# Tuning a Minibinder Against a Helix-Turn-Helix Protein

The target is an HTH cro/C1-type domain-containing protein from Streptomycetaceae.

Target sequence: MDDLSQLLQQTMRRRHLTPQAVADKTGIRTPRIRAFAEDGAEGPIRPTEEELSELAGALALPLQAVKAAARPKVTATAP

Starting minibinder, 67 residues: SMRERLIERYYRMALEYIRENGLRVNDKILRQIRQGIEDFVEDVDPGNERGVRIVVAWIVETVLRRQ

Predicted structure:
Amino acid sequence: MDDLSQLLQQTMRRRHLTPQAVADKTGIRTPRIRAFAEDGAEGPIRPTEEELSELAGALALPLQAVKAAARPKVTATAP
Amino acid sequence: SMRERLIERYYRMALEYIRENGLRVNDKILRQIRQGIEDFVEDVDPGNERGVRIVVAWIVETVLRRQ
Repeated sequence: MDDLSQLLQQTMRRRHLTPQAVADKTGIRTPRIRAFAEDGAEGPIRPTEEELSELAGALALPLQAVKAAARPKVTATAP
Repeated sequence: SMRERLIERYYRMALEYIRENGLRVNDKILRQIRQGIEDFVEDVDPGNERGVRIVVAWIVETVLRRQ
């Protein structure tokens, strides 16, 4: 389940925020915001705890919800 | 500069990854891969060879998914 990417994309769309606008609000580099929106916490570019806190504030989301969305996912690998 | 040398190295690694995996690319995709490398060069420890390969592969695959 890719909760963080979905949460970020839905919230950014709802609030009409570009990755640049989120970067400006959080101090997080724009490429990192884009990576989080595309891959959440599942790719090699992972948000830090401080970045999750900044995202929660900037997006007006509960920090607990953002942390839960970023929780490492146990994924069964078929091949 | 060191930064430019790292970008060139990572770009060559991306081209090797593309070739080894039979991936289809064009000039637009290659420019996007180069930009992705430039965007993330500071997020990669150049001494961590495996980590570098993981990020380079991820950049290539992410660009391809966006097409």

The target site has a nonpolar centre, formed by helical Pro31 and Ala35 and loop residues Pro44 and Ile45. Around it lie positive Arg29, Arg32 and Arg34 and negative Glu38 and Asp39. The binder meets this surface with helices 2 and 3, and has an Asp39 of its own.

All structures and changes in binding here are computed, not measured. Each trial mutates the working design, the best sequence so far, and only improvements are carried forward.

## Trial 1: W58L

Once W58L is made, the predicted interaction is severely undermined. Trp58, on binder helix 3, rests against target Ala35, Pro44 and Ile45 and hydrogen-bonds to target Asp39. Leucine cannot donate that bond and is probably too small to span the patch.

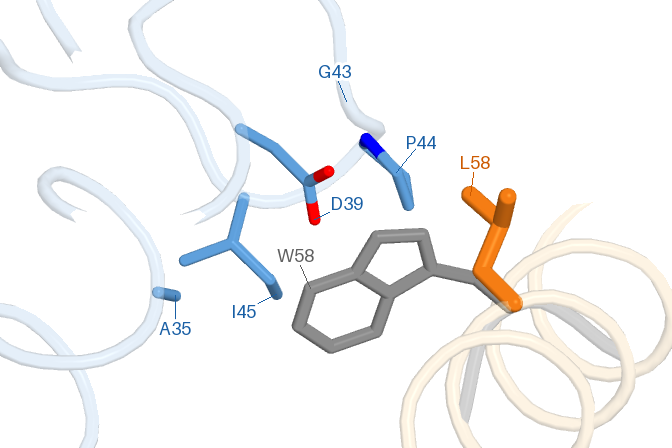
W58L laid onto the earlier pose, with the old side chain gray, the new one orange, and target residues including Ala35, Asp39, Pro44 and Ile45 blue. Here and below, any dashes link polar atoms that lie close in one sampled model; the text follows the consensus of the predictions, so the two can differ.

## Trial 2: F40N and I54E

Evaluated with F40N and I54E, the binder is expected to bind far more weakly than the working design. Its Phe40, on helix 2, covers target Pro31, Ala35 and Ile45, while its Ile54, on helix 3, meets target Pro44. Polar replacements probably suit these nonpolar surfaces poorly, though their separate effects are unknown.

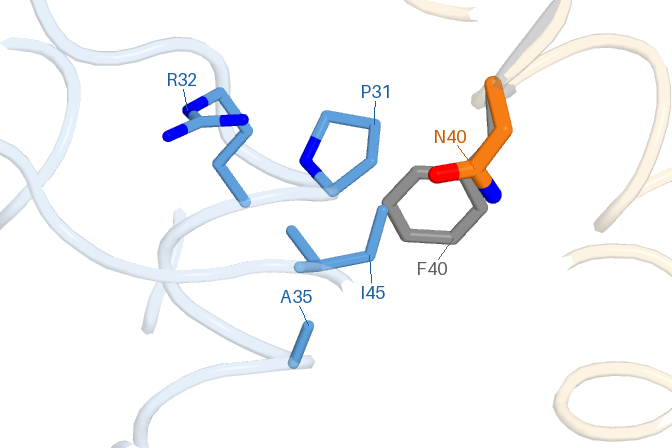
F40N on the earlier pose, with target Pro31, Arg32, Ala35 and Ile45.

## Trial 3: F40I and D43Y

For the F40I and D43Y variant, modelled binding strength shrinks sharply. Asp43, on binder helix 2, forms salt bridges with target Arg29 and Arg32, which neutral tyrosine cannot do. Isoleucine also removes the ring at position 40, so either mutation could be responsible.

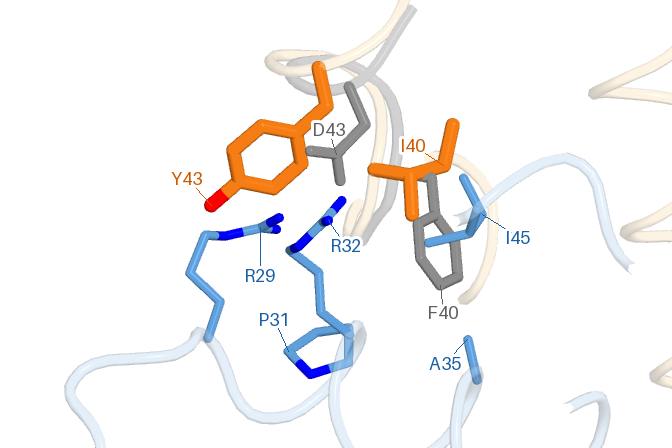
F40I and D43Y on the earlier pose, with target Arg29, Pro31, Arg32, Ala35 and Ile45.

## Trial 4: I54V and V55L

Set against the working design, the I54V and V55L variant is predicted to bind more weakly. Both original helix 3 residues lean on target Pro44. The replacements remain nonpolar, which suggests that shape also matters here.

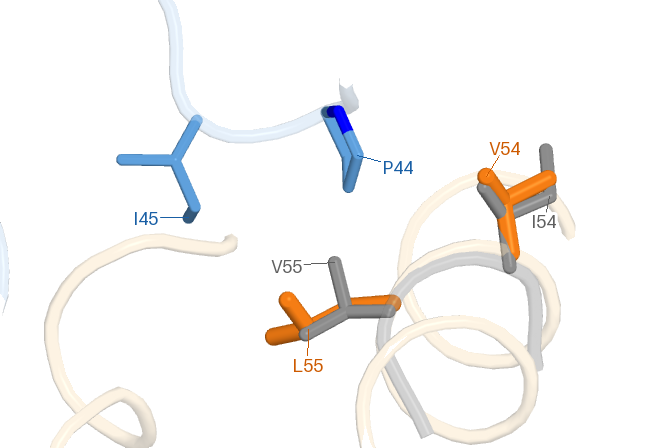
I54V and V55L beside target Pro44 and Ile45.

## Trial 5: D39A

Once D39A is made, the computed interaction is greatly weakened. Binder Asp39, on helix 2, lies against target Pro31 and hydrogen-bonds through its backbone to target Arg29. Alanine retains that backbone, so the loss may reflect side-chain packing or charge.

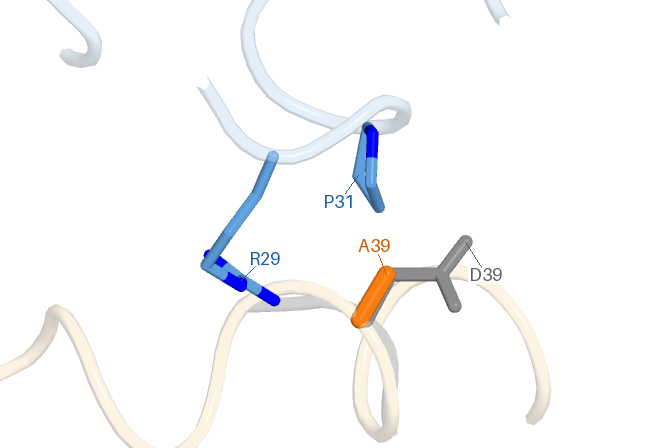
D39A on the earlier pose, with target Arg29 and Pro31.

## Trial 6: Q35E and V55L

With Q35E and V55L, the binder is predicted to bind much more weakly than the working design. Its Gln35, on helix 2, has no lasting target contact, whereas its Val55 meets target Pro44. V55L recurs from trial 4, which casts suspicion on it without isolating it.

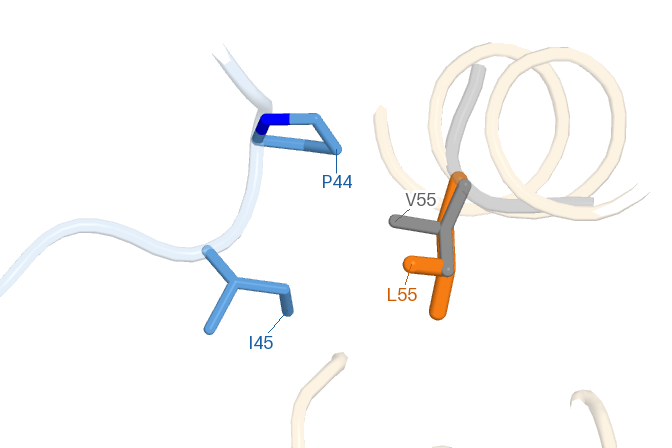
V55L beside target Pro44 and Ile45.

## Trial 7: D39W

For the D39W variant, expected binding strength falls steeply, and no reliable bound structure emerges. A large side chain thus fares poorly beside target Pro31, as a small one does. Both lack the negative charge that may complement nearby target Arg29.

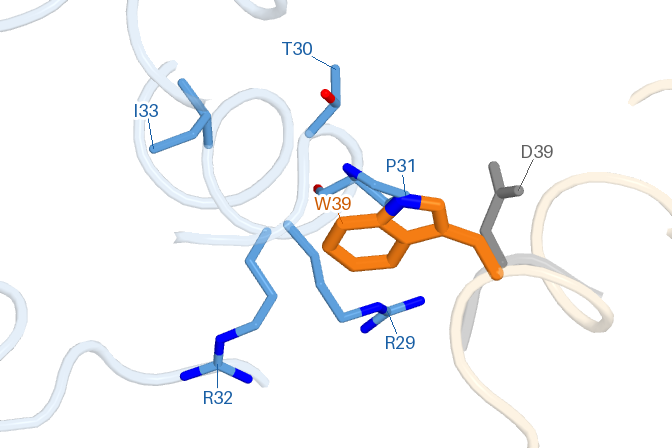
D39W on the earlier pose, with target Arg29 through Ile33.

## Trial 8: E42Q

Compared with the working design, the E42Q variant is predicted to bind far more tightly. Glu42, on binder helix 2, forms a salt bridge with target Arg29, while glutamine lies against that arginine with no charge. The contacts do not explain why this exchange helps. E42Q is carried forward.

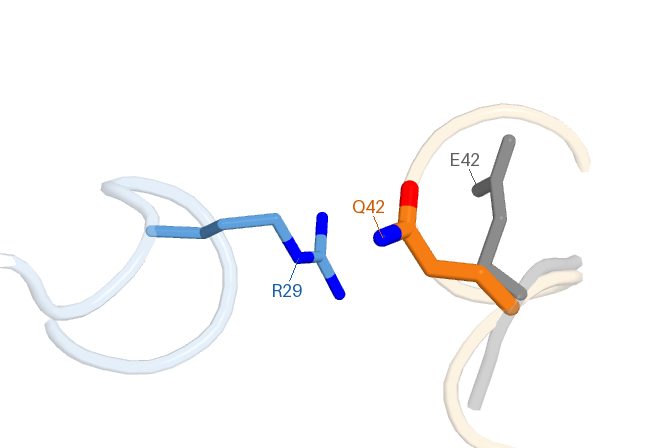
E42Q beside target Arg29.

## Trial 9: F40Y and T62R

Once F40Y and T62R are made, the modelled interaction is strengthened. Binder Tyr40 keeps the ring contacts with target Pro31, Ala35 and Ile45 and adds a hydrogen bond to the Pro31 backbone. On binder helix 3, Thr62 only grazes target Glu38 and Asp39, but the longer, positive Arg62 forms a salt bridge with Glu38. Either gain may contribute, and both mutations are kept.

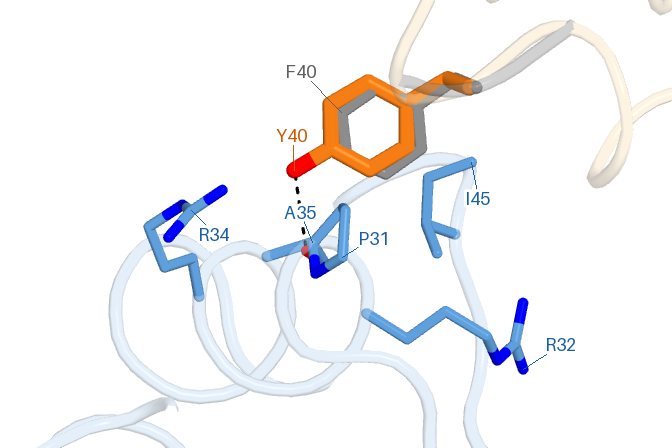
F40Y with target Pro31, Arg32, Arg34, Ala35 and Ile45.

## Trial 10: D43N

Evaluated with D43N, the binder is expected to bind far more weakly than the working design. Asparagine is close to aspartate in shape but neutral, suggesting that the salt bridges to target Arg29 and Arg32 matter.

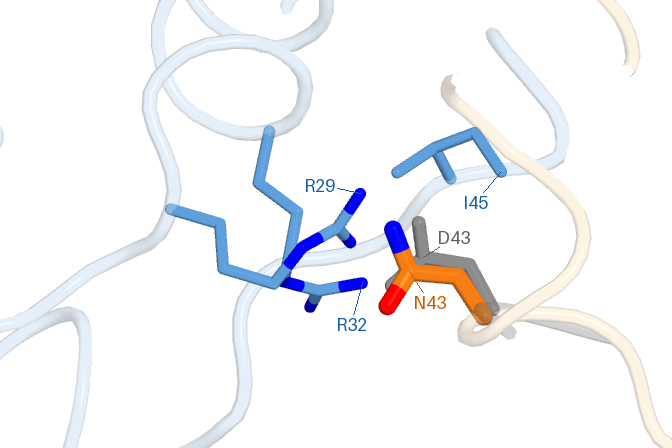
D43N on the earlier pose, with target Arg29, Arg32 and Ile45.

## Trial 11: D43E

For the D43E variant, predicted binding strength shrinks greatly. Glutamate keeps the charge but adds a methylene group. Taken with D43N, this implies that target Arg29 and Arg32 favor a carboxylate held at aspartate's reach.

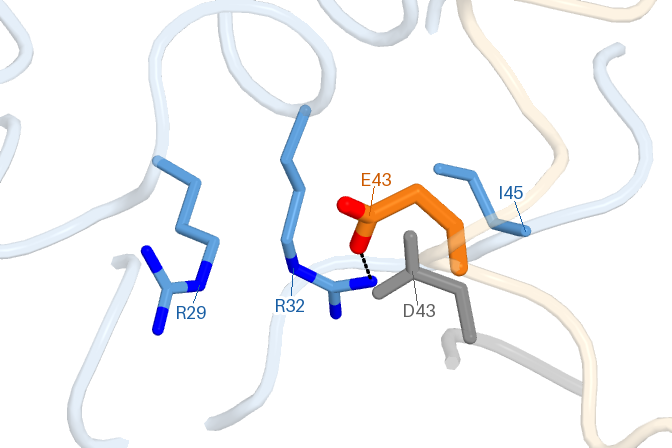
D43E with target Arg29, Arg32 and Ile45.

## Trial 12: W58H

Against the working design, the W58H variant is computed to bind much more weakly. Histidine could in principle hydrogen-bond to target Asp39. Like leucine, however, it probably covers too little of target Ala35, Pro44 and Ile45.

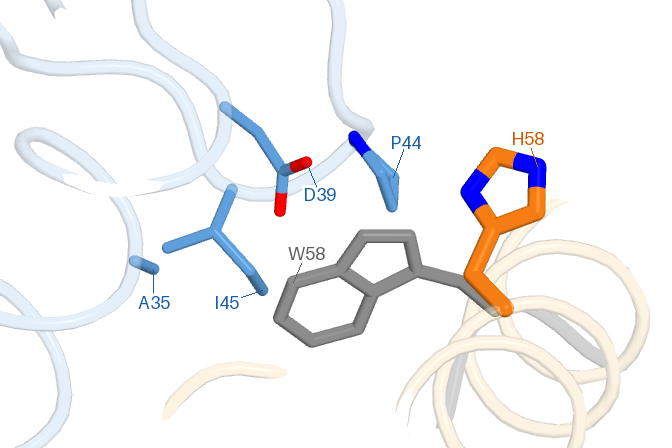
W58H on the earlier pose, with target Ala35, Asp39, Pro44 and Ile45.

## Trial 13: R65H and R66V

Once R65H and R66V are made, the predicted interaction is badly undermined. At the end of binder helix 3, Arg65 pairs with target Asp39 and Arg66 with target Glu38. Valine and mostly neutral histidine are unlikely to sustain those salt bridges, though neither mutation is tested alone.

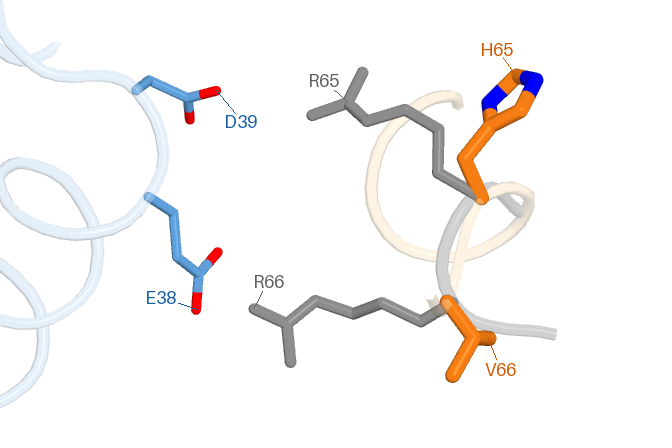
R65H and R66V on the earlier pose, with target Glu38 and Asp39.

## Trial 14: G51M and R66K

With G51M and R66K, the binder is expected to bind more strongly than the working design. Its Met51, on helix 3, brushes target Pro44 where glycine has no persistent contact, and its Lys66 preserves the salt bridge to target Glu38. Meanwhile, binder Gln42 loses a hydrogen bond that it makes to target Arg29 in the working design. These contacts leave the source of the gain unclear. Both mutations are kept.

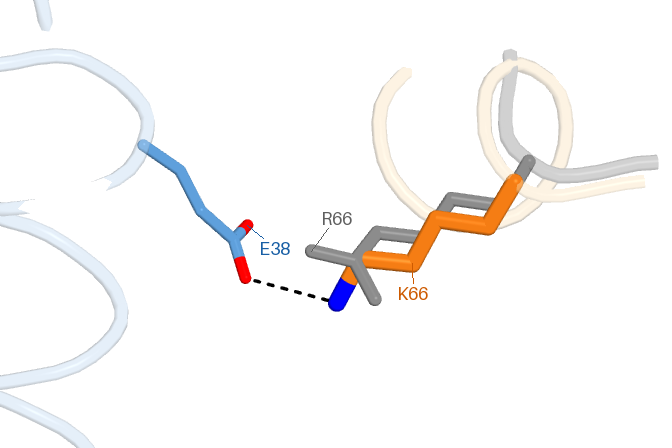
R66K beside target Glu38.

## Trial 15: W58H and R65Q

For the W58H and R65Q variant, modelled binding strength drops sharply. Binder Trp58 and Arg65 both engage target Asp39, by hydrogen bond and salt bridge respectively. Since W58H alone is very damaging in trial 12, this result says little about R65Q.

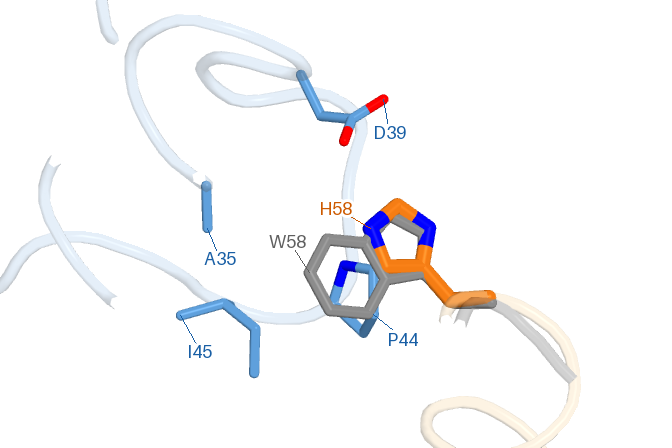
W58H on the earlier pose, with target Ala35, Asp39, Pro44 and Ile45.

## Trial 16: D39S and D43G

Relative to the working design, the D39S and D43G variant is predicted to bind far more weakly. The binder gives up the acids near target Arg29, Pro31 and Arg32. Lost charge pairing is a plausible cause, and glycine may also loosen helix 2.

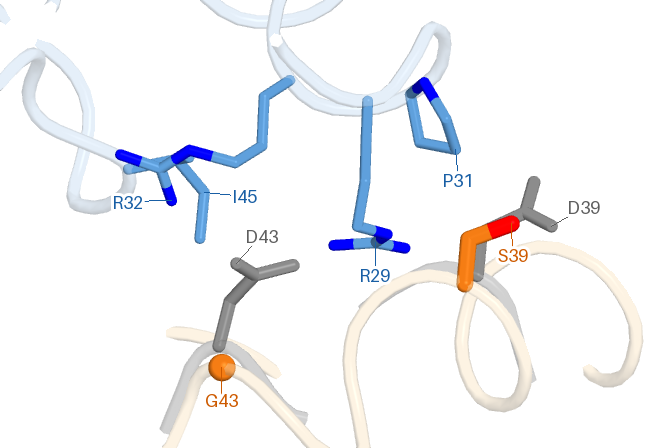
D39S and D43G on the earlier pose, with target Arg29, Pro31, Arg32 and Ile45.

## Trial 17: K66G

Once K66G is made, the computed interaction is weakened. Binder Lys66 forms a salt bridge with target Glu38, whereas glycine makes no stable contact. A positive side chain appears useful even this close to the chain's end.

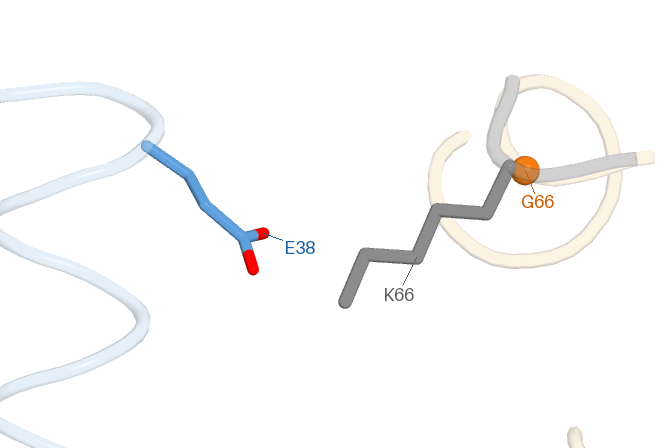
K66G beside target Glu38.

## The final design

The best design carries F40Y, E42Q, G51M, T62R and R66K. It has a confidently modelled interface and is predicted to bind far better than the start.

Final sequence: SMRERLIERYYRMALEYIRENGLRVNDKILRQIRQGIEDYVQDVDPGNERMVRIVVAWIVERVLRKQ

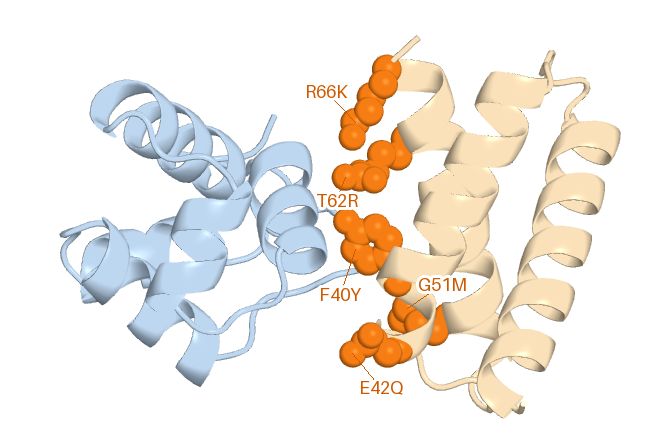
The final complex, with the target pale blue, the binder pale orange and the mutated side chains as orange spheres.

## What this target wants from a binder

The predictions favor aromatic side chains over the target's nonpolar centre: tryptophan at binder position 58 and tyrosine at 40, each combining broad packing with a hydrogen bond. Binder Ile54 and Val55 supply compact nonpolar contact with target Pro44.

Around that centre, they favor complementary charges. On binder helix 2, Asp43 pairs with target Arg29 and Arg32, with the binder's Asp39 nearby, although neutral glutamine does better than glutamate at 42. On helix 3, positive side chains at 62, 65 and 66 meet target Glu38 and Asp39.

The predictions argue against shrinking binder Trp58, replacing its Asp39, changing the charge or length of its Asp43, or removing the side chain at 66. Less certainly, because the evidence comes from paired mutations, they also disfavor nonaromatic residues at 40, an acid at 54 and leucine at 55.